Changes to a nanobody against a Spirochaetaceae PAS fold-4 domain-containing protein

The starting nanobody covers a mostly hydrophobic surface on its target, a PAS fold-4 domain-containing protein from Spirochaetaceae. Strands and a neighbouring helix form the patch, and loops carrying acidic residues border it. All structures and changes in binding here are predicted, not measured.

Target sequence: MDMSSDLQNEIVHVLQEENTIVFIMSHTGEYLSLLGGTNRALYSDGSVLIGKSYPDVLIKEKADYFQSLLEKVVRTEQALEIEYELSSSDFIEQMTEGPSSIQRFKGNLYPLEIDPADIQHKVVWVVHNITDKKNKPKRIPD

Starting binder sequence: QVQLVESGGGLVQAEGSLRLSCLVSGDISGVYLMGWYRQAPGKQREFVARIILGVLTDYADSVRGRFTISKDNSKKTLYLQMGSLQPEDTAVYYCRLRSNNAYWGQGTQVTVSS

Structure prediction before any mutation:
Amino acid sequence: MDMSSDLQNEIVHVLQEENTIVFIMSHTGEYLSLLGGTNRALYSDGSVLIGKSYPDVLIKEKADYFQSLLEKVVRTEQALEIEYELSSSDFIEQMTEGPSSIQRFKGNLYPLEIDPADIQHKVVWVVHNITDKKNKPKRIPD
Amino acid sequence: QVQLVESGGGLVQAEGSLRLSCLVSGDISGVYLMGWYRQAPGKQREFVARIILGVLTDYADSVRGRFTISKDNSKKTLYLQMGSLQPEDTAVYYCRLRSNNAYWGQGTQVTVSS
């Protein structure tokens, strides 16, 4: 009996009722796994991203920016908190589900321990949709 | 200041089980990673198991399916349940917490005999 799996299912359920999605990213910008983010009023279907990398999904400016954040977190081994915006115009492919208007996000990026075998350079990227907060945001800051 | 105290190590026969505990004291605000690492004689310290953001578990391939990490927030204790132990699991096991600072316990010896 896998008791940790039952607990993980309960926590995933809570995340599904929140405006949060969690990605596990490779240090090279590949989407490895996700948790939460099932509310289509707040998020497109993130499951279509798994196995793809930033340049496959986002326009070059955004792909380069997100990649630079991963590289910073891995290099410094420090957590990073950011705010950014995304809209349909930031994606290379049309998104079929999820919000169509500009959305504002808070991102918390956490480095996982660098493994001496060097294949374990991963970043946990926690995304919180903050669009309904005061001071309606504009596009991703510089 | 965070302090970590491991316990539960000892001598056990191959195929046996042990449960390690790590008692956490102090302010753990901002801790995003709780885990276990081990160091066998003459080897580098290696990752064993971790809980990320209090919810996501991750295991080294060498222990997946045999070891289970868990926590009890009310007791401020991190656990490692070790099953199907083999002589290769012999090591000093360390508890670790990570925020912007890294915290290590002093370690507990696990010895698996054949």

Numbering is sequential along each chain and follows no antibody scheme. In the binder's CDR1, Tyr32 rests on target Tyr110 and Pro111, and Leu33 on target Leu112. In CDR2, Ile52, Leu53, Val55 and Leu56 meet hydrophobic side chains. In CDR3, Arg98 hydrogen-bonds to the backbone of target Glu77. Each step changes the baseline, the best binder so far.

Step 1. As a result of p.Tyr32Arg + p.Arg96Leu, predicted affinity decreases. Binder Tyr32 supplies both ring packing and a hydrogen bond to the backbone of target Pro111, while binder Arg96 has no consistent partner. The variant cannot be placed reliably, so the lost ring is only a possible cause. The baseline stays.

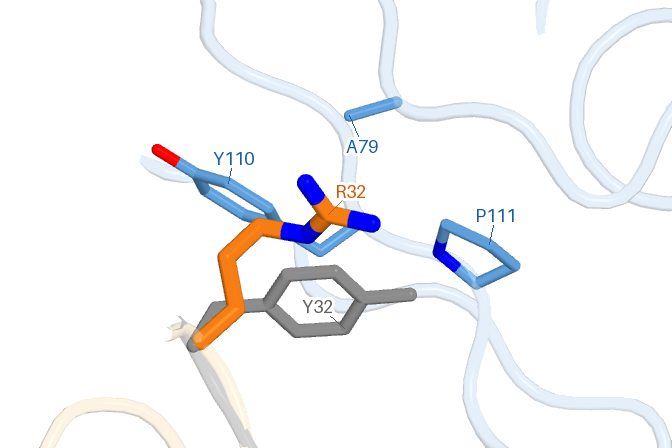
The p.Tyr32Arg change, overlaid on the earlier pose, with the old side chain gray, the new one orange, and target Ala79, Tyr110 and Pro111 blue. The close-ups each come from a single predicted structure, whose polar contacts are dashed; only those that persist from model to model count as bonds in the text.

Step 2. The p.Ile52Pro + p.Arg96Asn variant is predicted to bind the target worse. Binder Ile52 sits against target Leu112 and Val124. Proline could shrink that contact and distort CDR2, but the new pose is uncertain and the changes are not separated. Neither is kept.

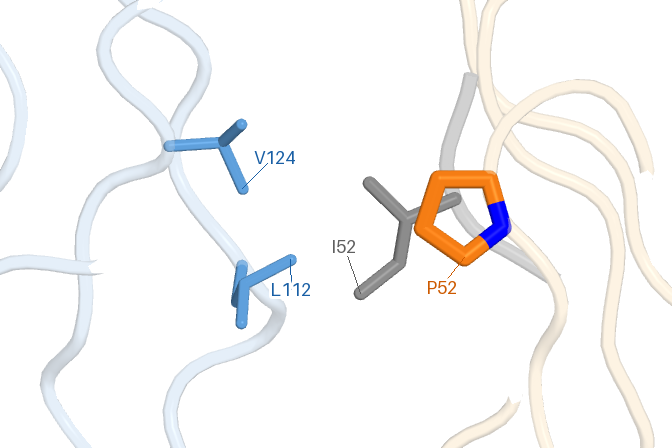
The p.Ile52Pro change, overlaid on the earlier pose beside target Leu112 and Val124.

Step 3. If the binder takes on p.Leu33Glu, its engagement with the target is expected to be preserved. A carboxylate replaces the hydrophobic side chain touching target Leu112, and no dependable pose explains why this is tolerated. The baseline keeps Leu33.

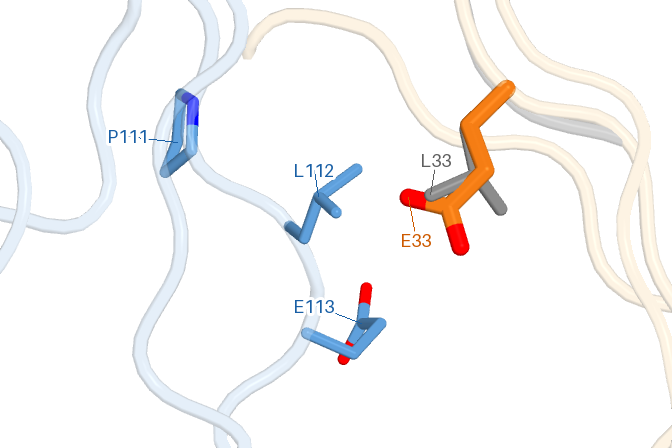
The p.Leu33Glu change, overlaid on the earlier pose beside target Pro111, Leu112 and Glu113.

Step 4. Within CDR1, p.Tyr32Trp favors predicted binding. Tryptophan retains tyrosine's contacts with target Tyr110 and Pro111, including the hydrogen bond, and also reaches target Ala79. Its larger ring probably covers this patch more fully. The binder also repositions, so that its Tyr37 hydrogen-bonds to target Glu113 and its Phe47 meets target Asp115. Trp32 joins the baseline.

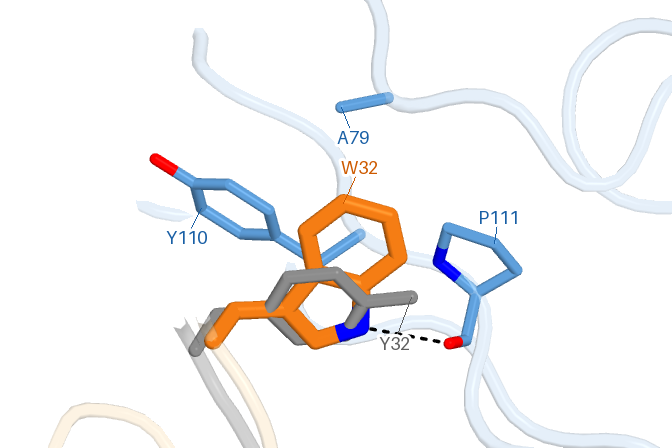
The p.Tyr32Trp change beside target Ala79, Tyr110 and Pro111.

Step 5. The p.Trp32Ile + p.Arg98Lys variant is expected to bind far more weakly than the baseline. Isoleucine lacks tryptophan's broad face and ring NH, and lysine replaces an arginine that holds target Glu77 by a salt bridge and a hydrogen bond. Without a trustworthy pose, either change could be responsible. Both are dropped.

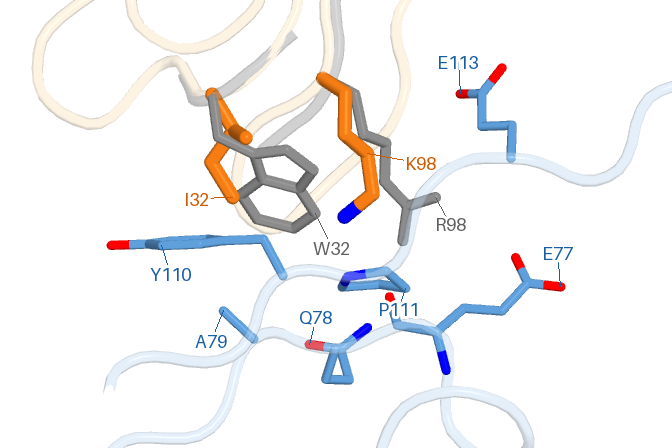
The p.Trp32Ile + p.Arg98Lys changes, overlaid on the earlier pose near target Glu77, Ala79, Tyr110 and Pro111.

Step 6. Following p.Arg98Lys + p.Ala102Gly, modelled binding is essentially unaltered. In a shifted pose, binder Lys98 only grazes target Glu77 and Glu113, and binder Arg96 stops packing against Glu113. Binder position 102 has no regular partner either way. Lysine seems tolerable, which suggests that losing Trp32 is the larger problem in step 5. The baseline stands.

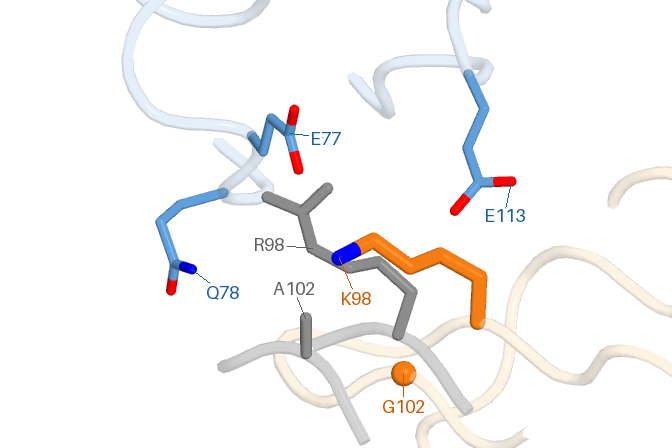
The p.Arg98Lys + p.Ala102Gly changes with target Glu77, Gln78 and Glu113.

Step 7. As a result of p.Leu33Glu + p.Asp58Glu, computed affinity increases. Binder Leu33 only brushes target Leu112 in the baseline, whereas Glu33 lies against it and hydrogen-bonds to the backbone of target Glu113. Binder Asp58 has no lasting contact, but the longer Glu58 forms a salt bridge with target Lys122. The pose moves, and binder Tyr37 loses its hydrogen bond. Either new polar contact could contribute, and both changes carry forward.

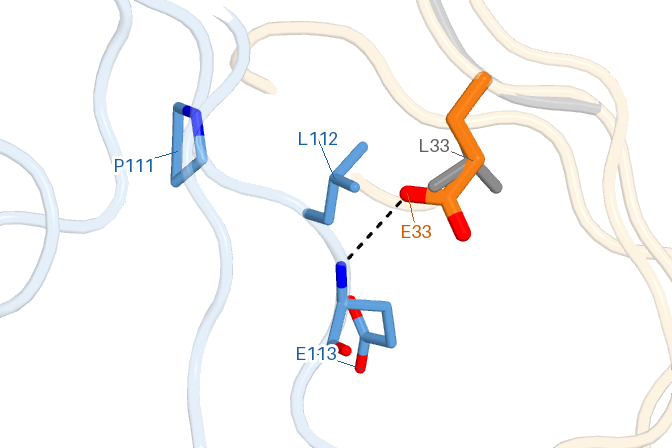
The p.Leu33Glu change beside target Pro111, Leu112 and Glu113, with the old binder overlaid on the new pose.

Step 8. The p.Ile52Leu variant binds the target worse in the prediction. Leucine keeps target Leu112 but loses Val124, so the branching of the side chain seems to matter. Binder Arg50 also loses its hydrogen bond to the backbone of target Glu113, and binder Glu58 its salt bridge, although binder Trp104 gains contact with Glu113. Ile52 stays.

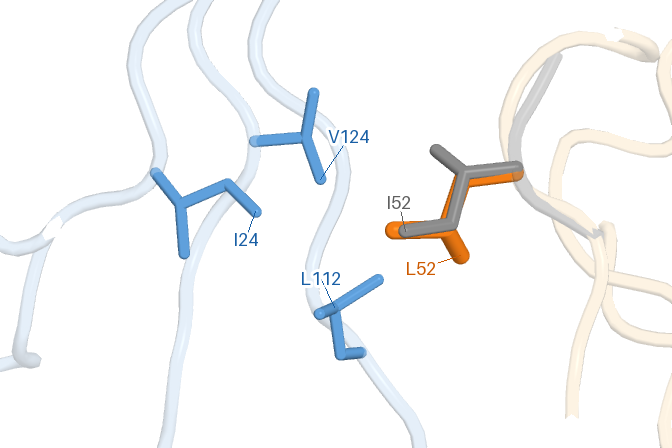
The p.Ile52Leu change near target Ile24, Leu112 and Val124, with the old binder overlaid on the new pose.

Step 9. If the binder takes on p.Arg50Tyr, its engagement is expected to be severely impaired. Arginine lies along target Leu112 and bonds to the Glu113 backbone, while tyrosine scarcely reaches either. A rigid ring probably cannot follow the path of the long, flexible donor. The salt bridge to target Lys122 goes too, and a new hydrogen bond from binder Asn100 to target Gln78 does not compensate. Arg50 stays.

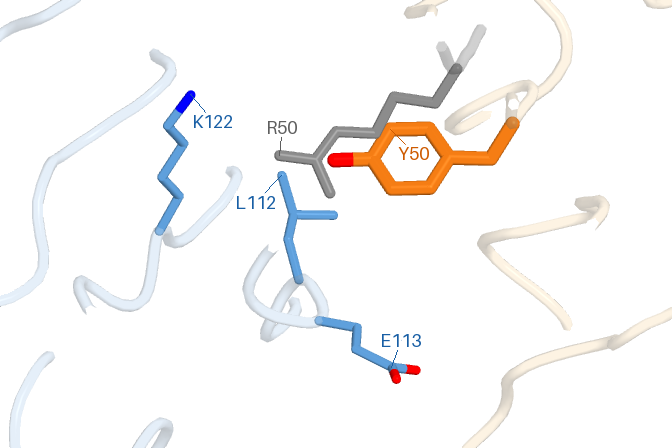
The p.Arg50Tyr change beside target Leu112, Glu113 and Lys122.

Step 10. Within the binding loops, p.Gly30Ala + p.Asn100Val strongly disfavors predicted binding. Binder Gly30 lightly touches target Ser5 and Leu7. In this comparison, binder Asn100 rests on target Gln78, bonds to it through the main chain, and hydrogen-bonds to the backbone of target Ala79. Valine has no side-chain amide, and alanine may restrict CDR1, but the variant's pose is too uncertain to decide. Neither is kept.

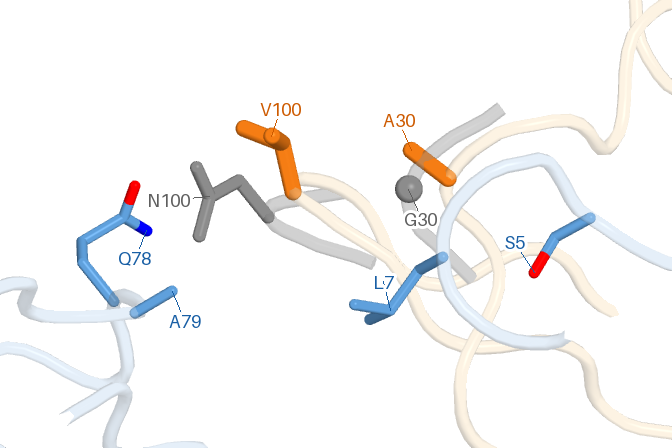
The p.Gly30Ala + p.Asn100Val changes, overlaid on the earlier pose near target Ser5, Leu7, Gln78 and Ala79.

Step 11. The p.Glu58Asp + p.Arg98Lys variant is predicted to bind on par with the baseline. Binder Asp58 still pairs with target Lys122, so glutamate's extra length seems unnecessary in this pose. Binder Lys98 gives up arginine's hydrogen bond to the backbone of target Glu77 but forms salt bridges with both Glu77 and Glu113. Charge may matter more than shape at these positions. The baseline is unchanged.

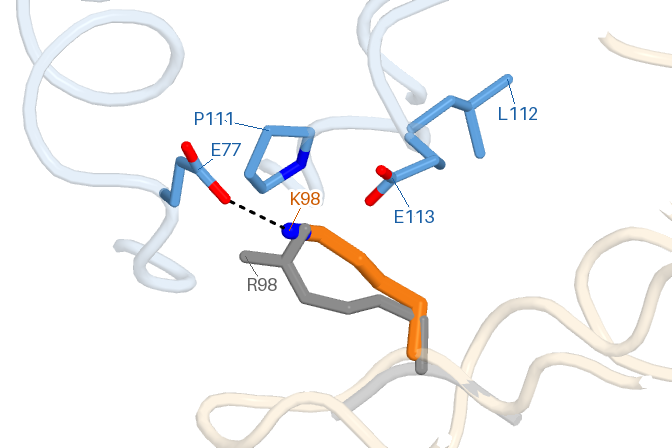
The p.Arg98Lys change near target Glu77, Pro111, Leu112 and Glu113.

Step 12. Following p.Gly30Asn + p.Arg96His, modelled binding is enhanced. Binder His96 stays against target Glu113, trading arginine's salt bridge for a hydrogen bond, and binder Trp104 joins it there. The compact ring may fit better around this glutamate. Binder Asn30 only skims target Leu7, but its share of the gain is not isolated. Both changes enter the baseline.

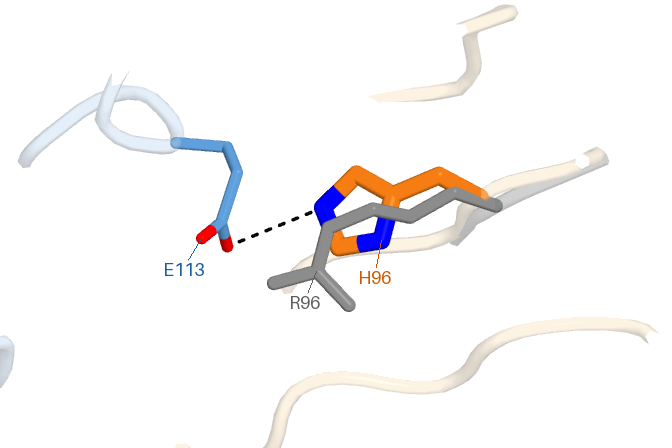
The p.Arg96His change beside target Glu113.

Step 13. As a result of p.Ser29Ile + p.Glu33Leu, predicted affinity falls steeply. Binder Ser29 nestles against target Asp6 and makes main-chain hydrogen bonds with Asp6 and Leu7, whereas Ile29 finds no stable contact. Binder Leu33 keeps target Leu112 but loses the bond to the Glu113 backbone. Other contacts are both gained and lost. Either missing anchor could matter, and both changes are dropped.

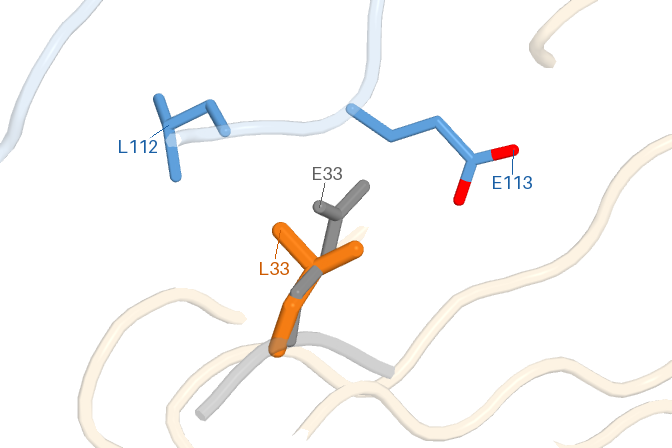
The p.Glu33Leu change beside target Leu112 and Glu113.

Step 14. The p.Ser29Lys variant is computed to bind the target far worse. Lysine loses the main-chain pairing with target Asp6 and Leu7 and, in an altered pose, makes only glancing contact with target Asp115. Binder Gln44 and Phe47 lose their hold on target Pro116 and Asp115. This lone change suggests that a small side chain lets the two backbones approach. Ser29 stays.

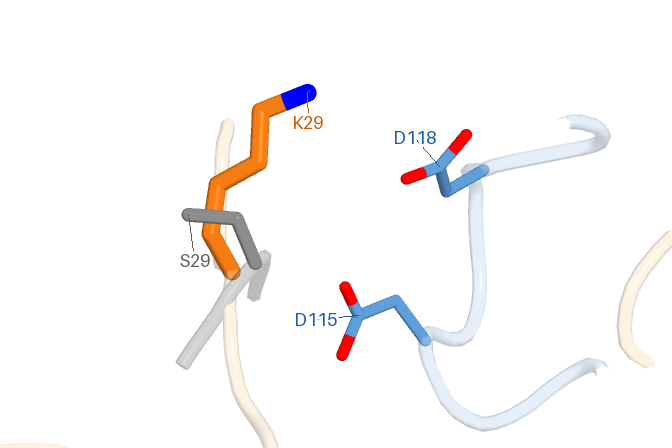
The p.Ser29Lys change near target Asp115 and Asp118, with the old binder overlaid on the new pose.

Step 15. If the binder takes on p.Ser29Met + p.Glu33Leu, its engagement is expected to be greatly impaired. No reliable pose emerges. Methionine may crowd the pairing with target Asp6 and Leu7, as inferred for lysine, and losing binder Glu33 could add to the cost. The baseline stands.

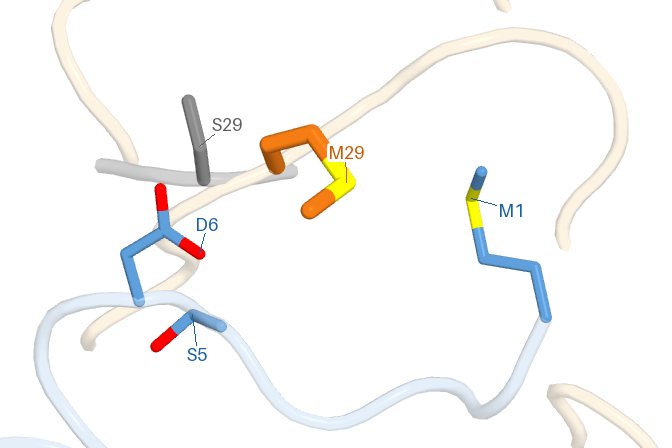
The p.Ser29Met change, overlaid on the earlier pose near target Met1, Ser5 and Asp6.

The best design is the baseline from step 12, carrying p.Gly30Asn + p.Tyr32Trp + p.Leu33Glu + p.Asp58Glu + p.Arg96His. It is predicted to bind far better than the start, and its interface is modelled with confidence.

Final binder sequence: QVQLVESGGGLVQAEGSLRLSCLVSGDISNVWEMGWYRQAPGKQREFVARIILGVLTEYADSVRGRFTISKDNSKKTLYLQMGSLQPEDTAVYYCHLRSNNAYWGQGTQVTVSS

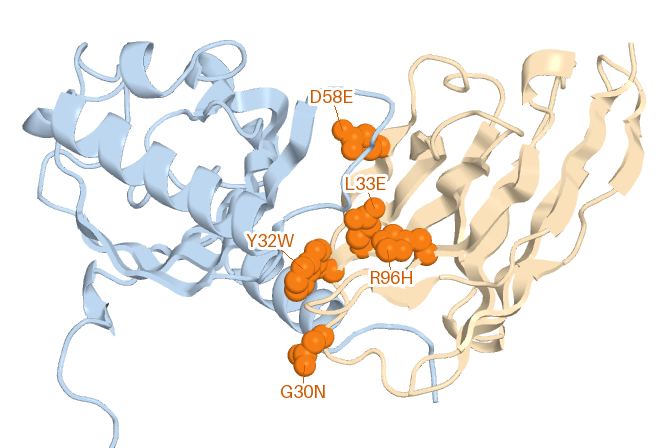
The whole final complex, with the target pale blue, the binder pale orange, and side chains that differ from the start as orange spheres.

Against this target, the predictions favor a large aromatic at binder position 32, covering target Ala79, Tyr110 and Pro111. They also favor isoleucine at 52 against target Leu112 and Val124, arginine at 50 reaching the backbone of target Glu113, and a small serine at 29 beside target Asp6 and Leu7. Single changes support each of these. Paired changes give less direct support for binder Glu33 and His96 around target Glu113, an acid at 58 facing target Lys122, a basic residue at 98 near target Glu77, and Asn100 beside target Gln78. The predictions argue against bulk at 29, losing the ring at 32, tyrosine at 50, and even the conservative change to leucine at 52.